# A minibinder for [ribosomal protein bS18]-alanine N-acetyltransferase

The target was [ribosomal protein bS18]-alanine N-acetyltransferase from Magnetococcus.

Target sequence: MMHISPLLSHHCEALARLDYHISPRPWTQAMFAEELGAQSVALVAQQDRVLLGFAIARDQYASWHVMTLGVDPQQRRQGYGGQLMRALIQGVAKRGGAELELEVRASNGAAIGLYEQLGFKHLGVRPRYYPLGQHGREDAVLMGLALGADTINQ

Starting binder sequence: MSIAKAALIIAILMLLKAKNEKQVKAVEEILKELLRYVHKDSKLYRVIRRILELIKEDKDHGEIIRSEWFKRKLKRILEALKREEISEEDVVVR

Every structure and outcome here reflects how a computational model saw the interface, and none was measured in a laboratory.

## Helix 4 and a loop of the binder

The first mutant changed A to K at position 80, in the binder's helix 4, and was expected to be a much stronger binder. The model had been unable to place the starting design reliably on the target. In the mutant, K80 lay against the target's Y61 and hydrogen-bonded to its backbone. Lysine offers a hydrocarbon stem that can rest on a ring and an amino group that can reach a backbone carbonyl, so it probably supplied an anchor that alanine could not. This mutant became the incumbent, the design to beat.

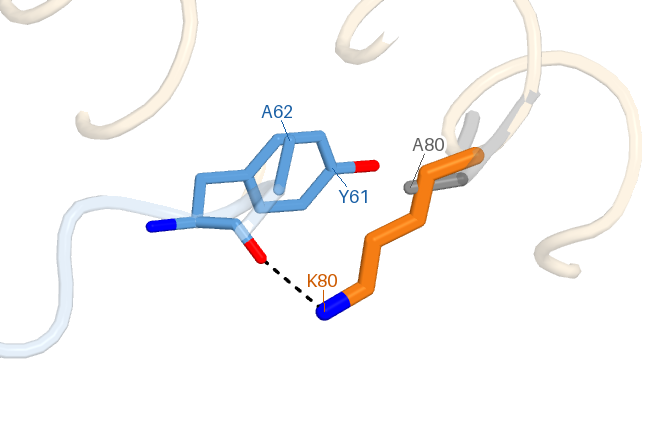
A to K at position 80, with the old side chain in gray, the new one in orange and the target's Y61 and A62 in blue. These views use one predicted model apiece and draw its polar contacts as dashes; the description keeps to bonds found in a majority of the models.

Changing E to H at position 63, in a binder loop, was predicted to be neutral. Neither residue kept up any contact with the target, which probably explains why removing the negative charge mattered so little. The incumbent stayed.

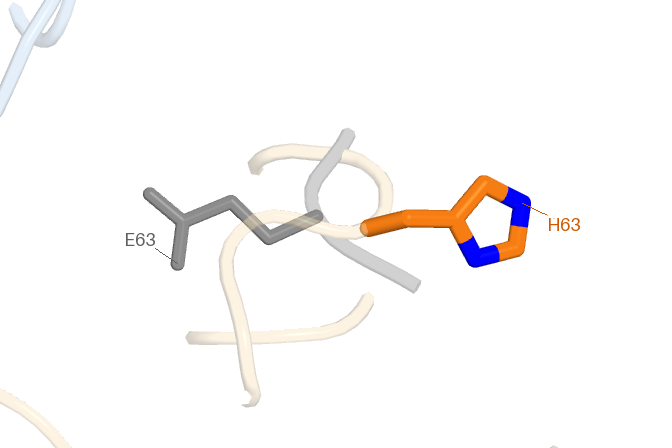
E to H at position 63, with no target residue near enough to be drawn.

## The charged and aromatic residues of helices 3 and 4

A mutation of E to A at position 57, in helix 3, was expected to reduce affinity. The binder's E57 had formed a salt bridge with the target's R126, whereas A57 only grazed that arginine. Alanine has neither the charge nor the reach of glutamate, and the lost ion pair was the likely cost. E57 was retained.

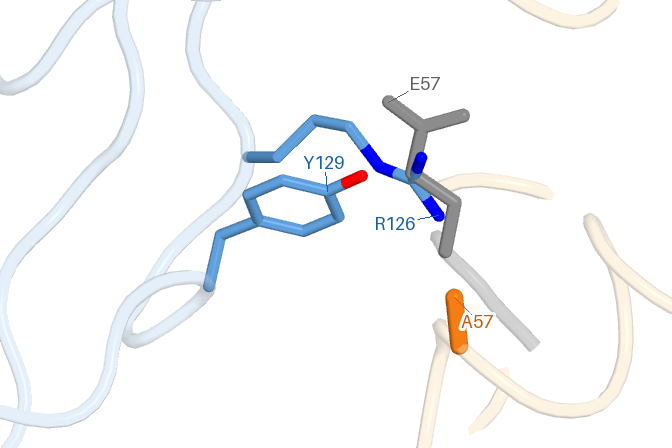
E to A at position 57 beside the target's R126 and Y129, with the old binder laid onto the new pose.

The next mutant combined R to F at position 50, K to R at position 73, I to L at position 77 and K to F at position 80. It was far less likely to bind, by the model, and was discarded. In the incumbent, R50 on helix 3 had leaned on and hydrogen-bonded to the target's Q60. On helix 4, K73 had paired with the target's E101, while I77 and K80 had rested on its Y61. The mutant had no dependable placement. Phenylalanine side chains cannot form the hydrogen bonds made at positions 50 and 80, a plausible problem, but even the conservative mutations could not be cleared of blame.

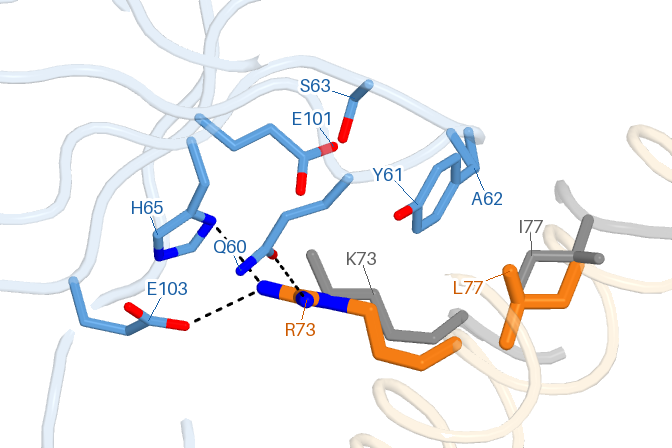
K to R at position 73 and I to L at position 77, with the target's Q60, Y61, A62, S63, H65, E101 and E103.

Together, E to M at position 57 and I to N at position 77 were predicted to be deleterious. The binding arrangement again became uncertain. Methionine could not replace the salt bridge to the target's R126, and asparagine put a polar amide where isoleucine had offered a nonpolar surface to the target's Y61. The result agreed with the earlier loss of E57, although either mutation could have contributed. Neither was kept.

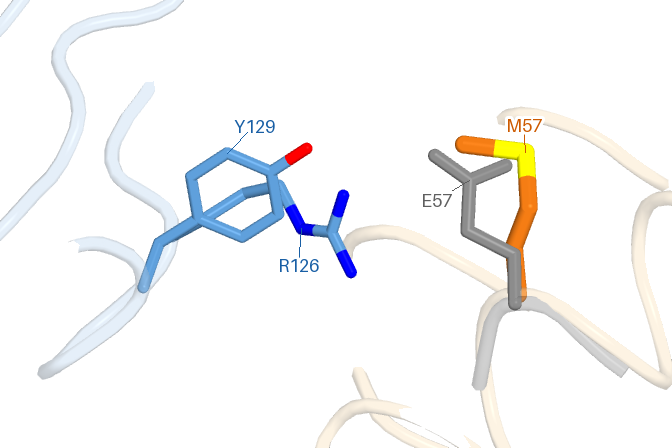
E to M at position 57 near the target's R126 and Y129, with the mutant laid onto the earlier design's pose.

A mutant with R to Y at position 50 and L to R at position 81 was expected to be a much weaker binder. R50 had engaged the target's Q60, and the backbone of L81, in helix 4, had hydrogen-bonded to the target's Y61. The model found no convincing pose for the mutant. A rigid ring may have fitted poorly beside Q60, or a charged side chain at position 81 may have unsettled the helix near Y61. The incumbent stood.

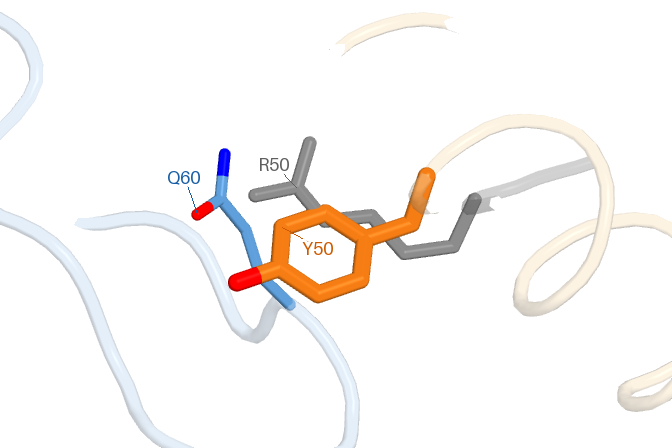
R to Y at position 50, beside the target's Q60.

Replacing R with F at position 72, in helix 4, was predicted to be harmless, though no improvement. R72 had made a salt bridge with the target's E101, while F72 settled against the target's L142 instead. The new hydrophobic contact may have offset the lost ion pair, suggesting that this position could use either kind of neighbor. The mutation was not adopted.

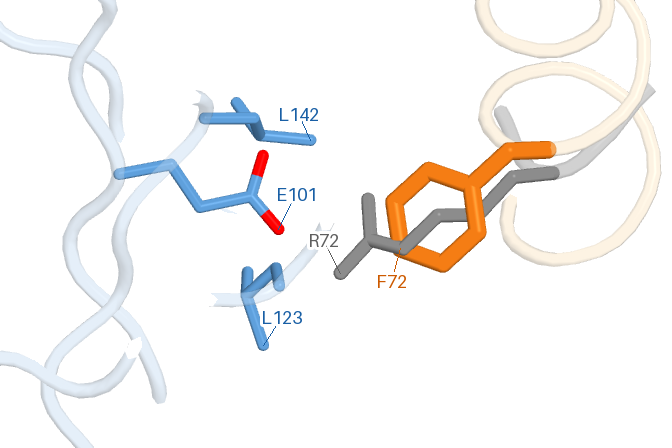
R to F at position 72, with the target's E101, L123 and L142.

Another mutant carried R to V at position 46, R to E at position 50, W to R at position 69 and R to M at position 72. This set was predicted to be very harmful and was dropped. On helix 3, R46 had touched the target's Q39 and paired with its D59, and R50 had held its Q60. On helix 4, W69 had lain against the target's R126, and R72 had paired with its E101. The mutant could not be positioned with any certainty. Charge repulsion was one possible cause, since the mutations brought an acid near the target's D59 and an arginine near its R126, but no single mutation could be held responsible.

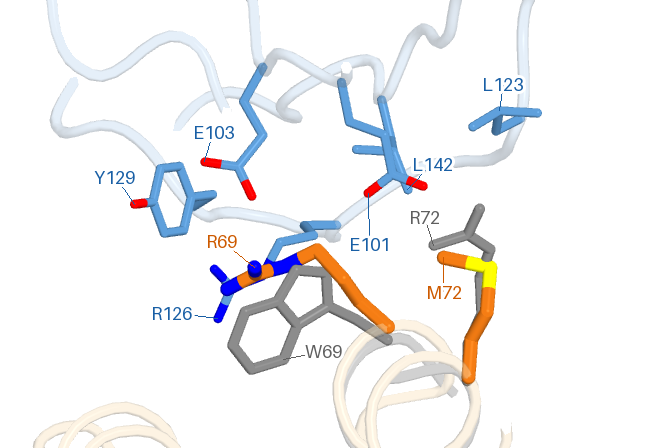
W to R at position 69 and R to M at position 72 with the target's E101, E103, L123, R126, Y129 and L142, the mutant laid onto the earlier design's pose.

## Around the target's Y61

The combination of V to A at position 47, E to H at position 63, W to Y at position 69 and R to K at position 76 was expected to enhance affinity. A47, in helix 3, still met the target's Y61, as valine had, and H63 remained out of steady contact. Y69 kept the contact that tryptophan had made with the target's R126 and added one with its L142. In helix 4, R76 had paired with the target's E99 and E101, whereas K76 paired only with E99 in this structure. Elsewhere, the binder's R46 came to rest on Y61, and the backbone hydrogen bond from its L81 disappeared.

The smaller side chains may have let the helices sit more comfortably. The mutation at position 63 had been neutral alone, but the credit could not be divided among the others. All were carried forward in the new incumbent.

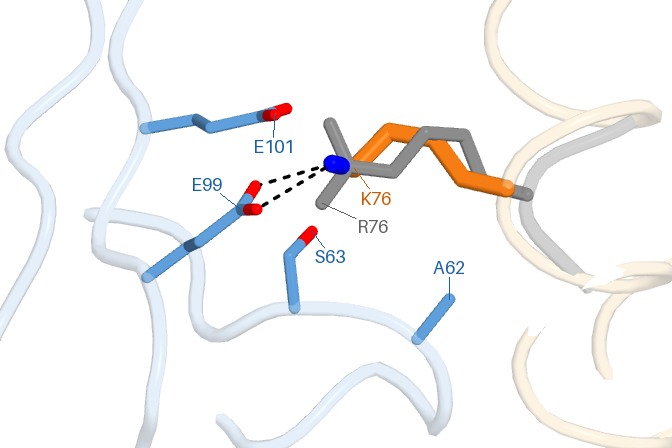
R to K at position 76, with the target's A62, S63, E99 and E101.

With A to Q at position 47, the binder was much less likely to bind, by the model. A47 had sat directly against the target's Y61, and with glutamine there the model no longer settled on a pose. Both valine and alanine had been accommodated, so the site appeared to need a compact nonpolar residue and to leave little room for a longer, polar one. A47 stayed.

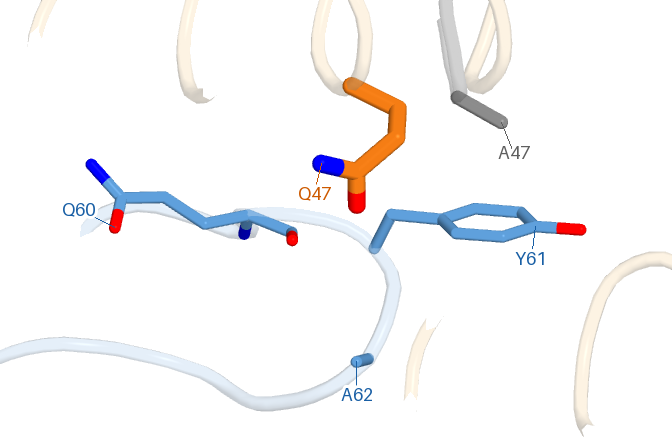
A to Q at position 47, with the target's Q60, Y61 and A62.

The pairing of K to L at position 80 with E to I at position 84 was predicted to be strongly deleterious. L80 still lay against the target's Y61 but could not hydrogen-bond to its backbone as lysine had. E84, in the loop after helix 4, had both touched Y61 and hydrogen-bonded to it, while I84 hardly reached it. The shares of the two mutations were unknown, but together they suggested that hydrophobic contact could not substitute for the polar bonds around this tyrosine. Both were rejected.

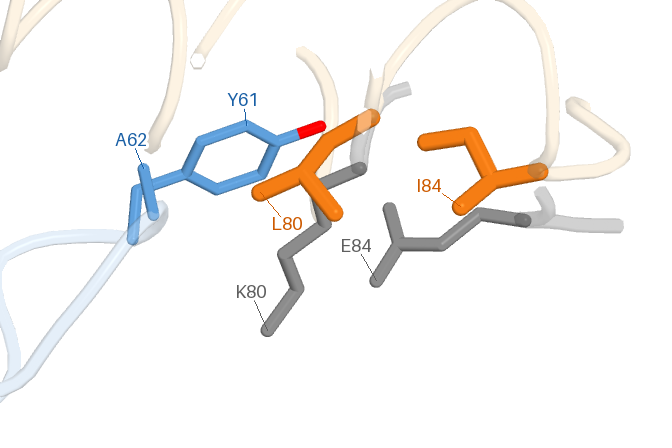
K to L at position 80 and E to I at position 84, near the target's Y61 and A62.

## Helix 3 and the polar surface of the target

A mutant bearing R to T at position 50 and R to Y at position 72 was predicted to be beneficial. T50 stayed against the target's Q60 without arginine's hydrogen bond. Y72 lay along the target's E101 and hydrogen-bonded to it, replacing the salt bridge. Contacts along helix 3 also shifted: K43 reached the target's Y61, R46 left Y61 to lie against the target's D59, and R49 paired with the target's E34.

The hydrogen bond from R50 was evidently dispensable here. Tyrosine's hydroxyl may have offered something that phenylalanine had lacked at position 72, but the smaller residue at position 50 could equally have helped. This mutant became the incumbent.

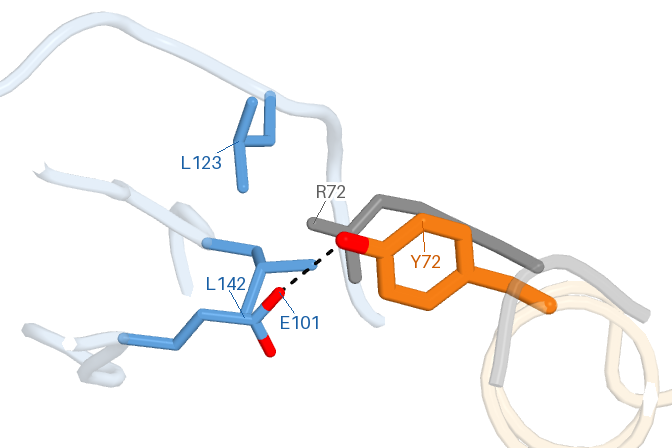
R to Y at position 72, with the target's E101, L123 and L142.

Exchanging E for M at position 53, in helix 3, was expected to leave affinity about the same. E53 had formed a salt bridge with the target's R58, while M53 merely brushed the target's Q60. Unlike the ion pair at position 57, this one seemed to contribute little, a difference that the contacts alone did not explain. The incumbent kept E53.

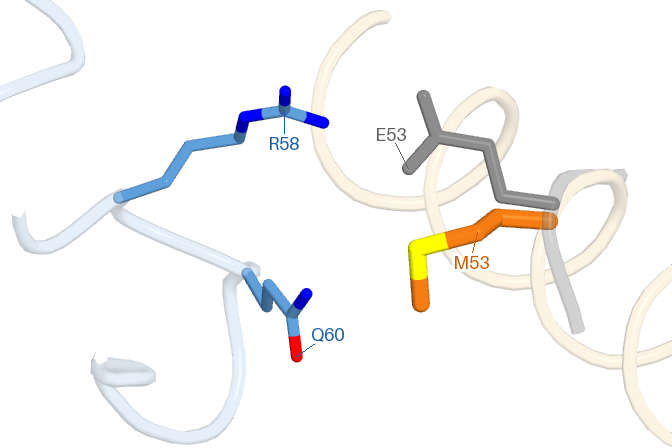
E to M at position 53, with the target's R58 and Q60.

Mutating R to Q at position 46 along with E to D at position 53 gave what was expected to be a weaker binder. Q46 touched the target's Q39 but gave up arginine's contact and salt bridge with its D59. The shorter D53 scarcely reached the target's R58, and the binder's R49 lost its pairing with the target's E34. Because the salt bridge at position 53 had already appeared expendable, position 46 was the more likely culprit, though it was not isolated. The mutant was set aside.

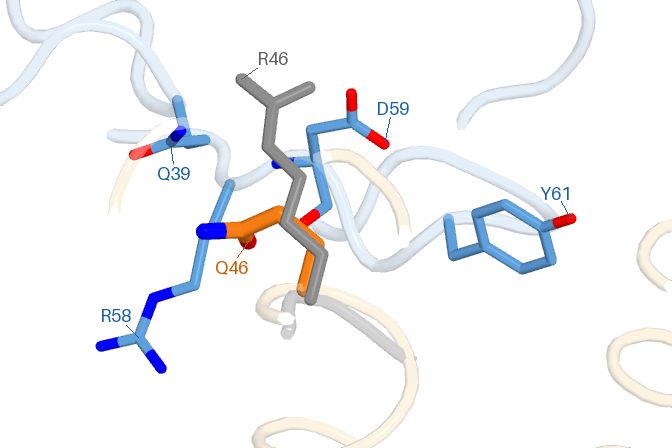
R to Q at position 46, with the target's Q39, R58, D59 and Y61.

On its own, R to I at position 46 was predicted to be helpful. The salt bridge with the target's D59 was lost, but I46 nestled among the target's Q39, D59, Q60 and Y61. The binder's K40 gained a backbone hydrogen bond to Q39, and its R49 exchanged the salt bridge with the target's E34 for a hydrogen bond to Q39.

Even polar residues present nonpolar carbon surfaces, and isoleucine probably fitted these well enough to outweigh the lost ion pairs. Glutamine had made no such broad contact, and the similar valine had been tried only alongside other substantial mutations. I46 passed into the new incumbent.

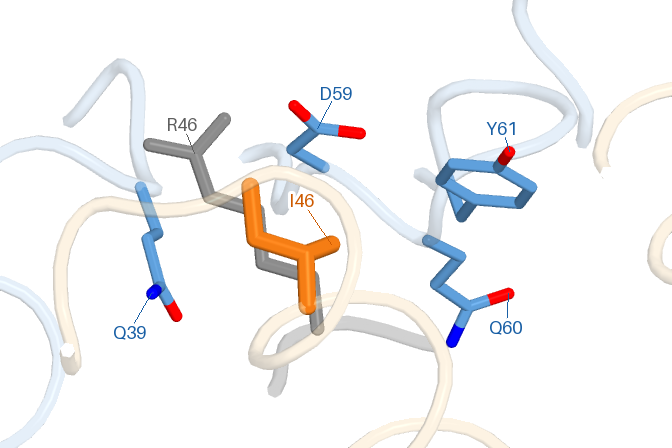
R to I at position 46, with the target's Q39, D59, Q60 and Y61.

Changing Y to W at position 45, in helix 3, and R to D at position 66, in a binder loop, was predicted to be neutral. Y45 had only skimmed the target's Q39, W45 made no lasting contact, and neither residue at position 66 engaged the target. The hydrogen bonds from the binder's K40 and R49 to Q39 also vanished, suggesting that they were not essential. The incumbent was unchanged.

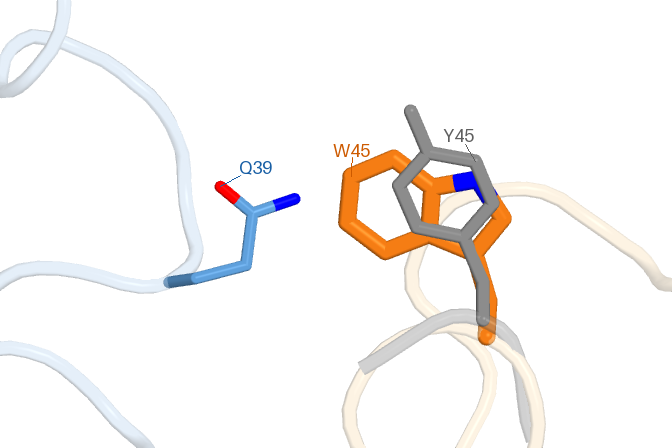
Y to W at position 45, near the target's Q39.

## The whole interface

The best design overall was the mutant that introduced I46, which also carried A47, T50, H63, Y69, Y72, K76 and K80. It was expected to be a far stronger binder than the starting design, and the model placed it on the target with confidence.

Final binder sequence: MSIAKAALIIAILMLLKAKNEKQVKAVEEILKELLRYVHKDSKLYIAIRTILELIKEDKDHGHIIRSEYFKYKLKKILEKLKREEISEEDVVVR

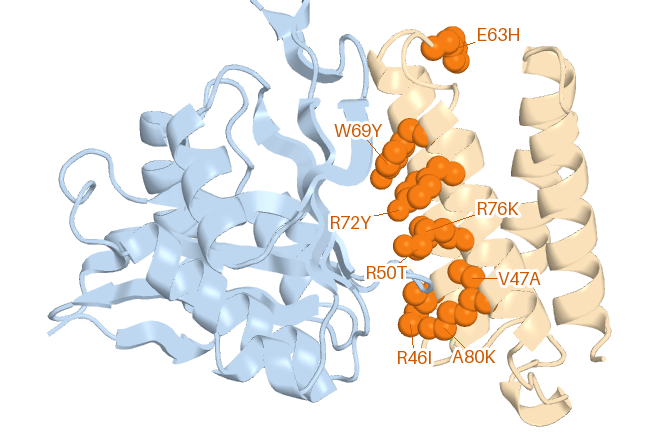
The final complex, with the target in pale blue, the binder in pale orange and the side chains that differ from the start as orange spheres.

The predictions favored a binder that surrounded the target's Y61 with both nonpolar contacts and hydrogen bonds. The binder's K43, I46, A47, I77, K80 and L81 lay against this tyrosine, while K80 bonded to its backbone and E84 added a further hydrogen bond. The clearest preferences, each seen in a single mutation, were for lysine at position 80, a branched hydrophobic isoleucine at position 46 and a small nonpolar residue at position 47. Next to these, the compact T50 suited the target's Q60.

Farther out, the predictions favored an acid at position 57, where glutamate paired with the target's R126 and hydrogen-bonded to its Y129, a residue also held by the binder's H61. In the final complex, K73 paired with the target's E101 and hydrogen-bonded to its Q60 and S63, and K76 paired with both E99 and E101. Aromatic residues fitted positions 69 and 72, with Y69 against the target's R126 and L142, and Y72 bonded to its E101. Positions 45, 53, 63 and 66 tolerated the changes that gave neutral results, although D53 appeared in a mutant predicted to be weaker.

The predictions argued against a long polar residue at position 47 and against removing the acid at position 57. Less certainly, because the mutations came in groups, they disfavored purely hydrophobic residues at positions 80 and 84, a ring or an acid at position 50, a polar residue at position 77, and arginine at position 69 or 81.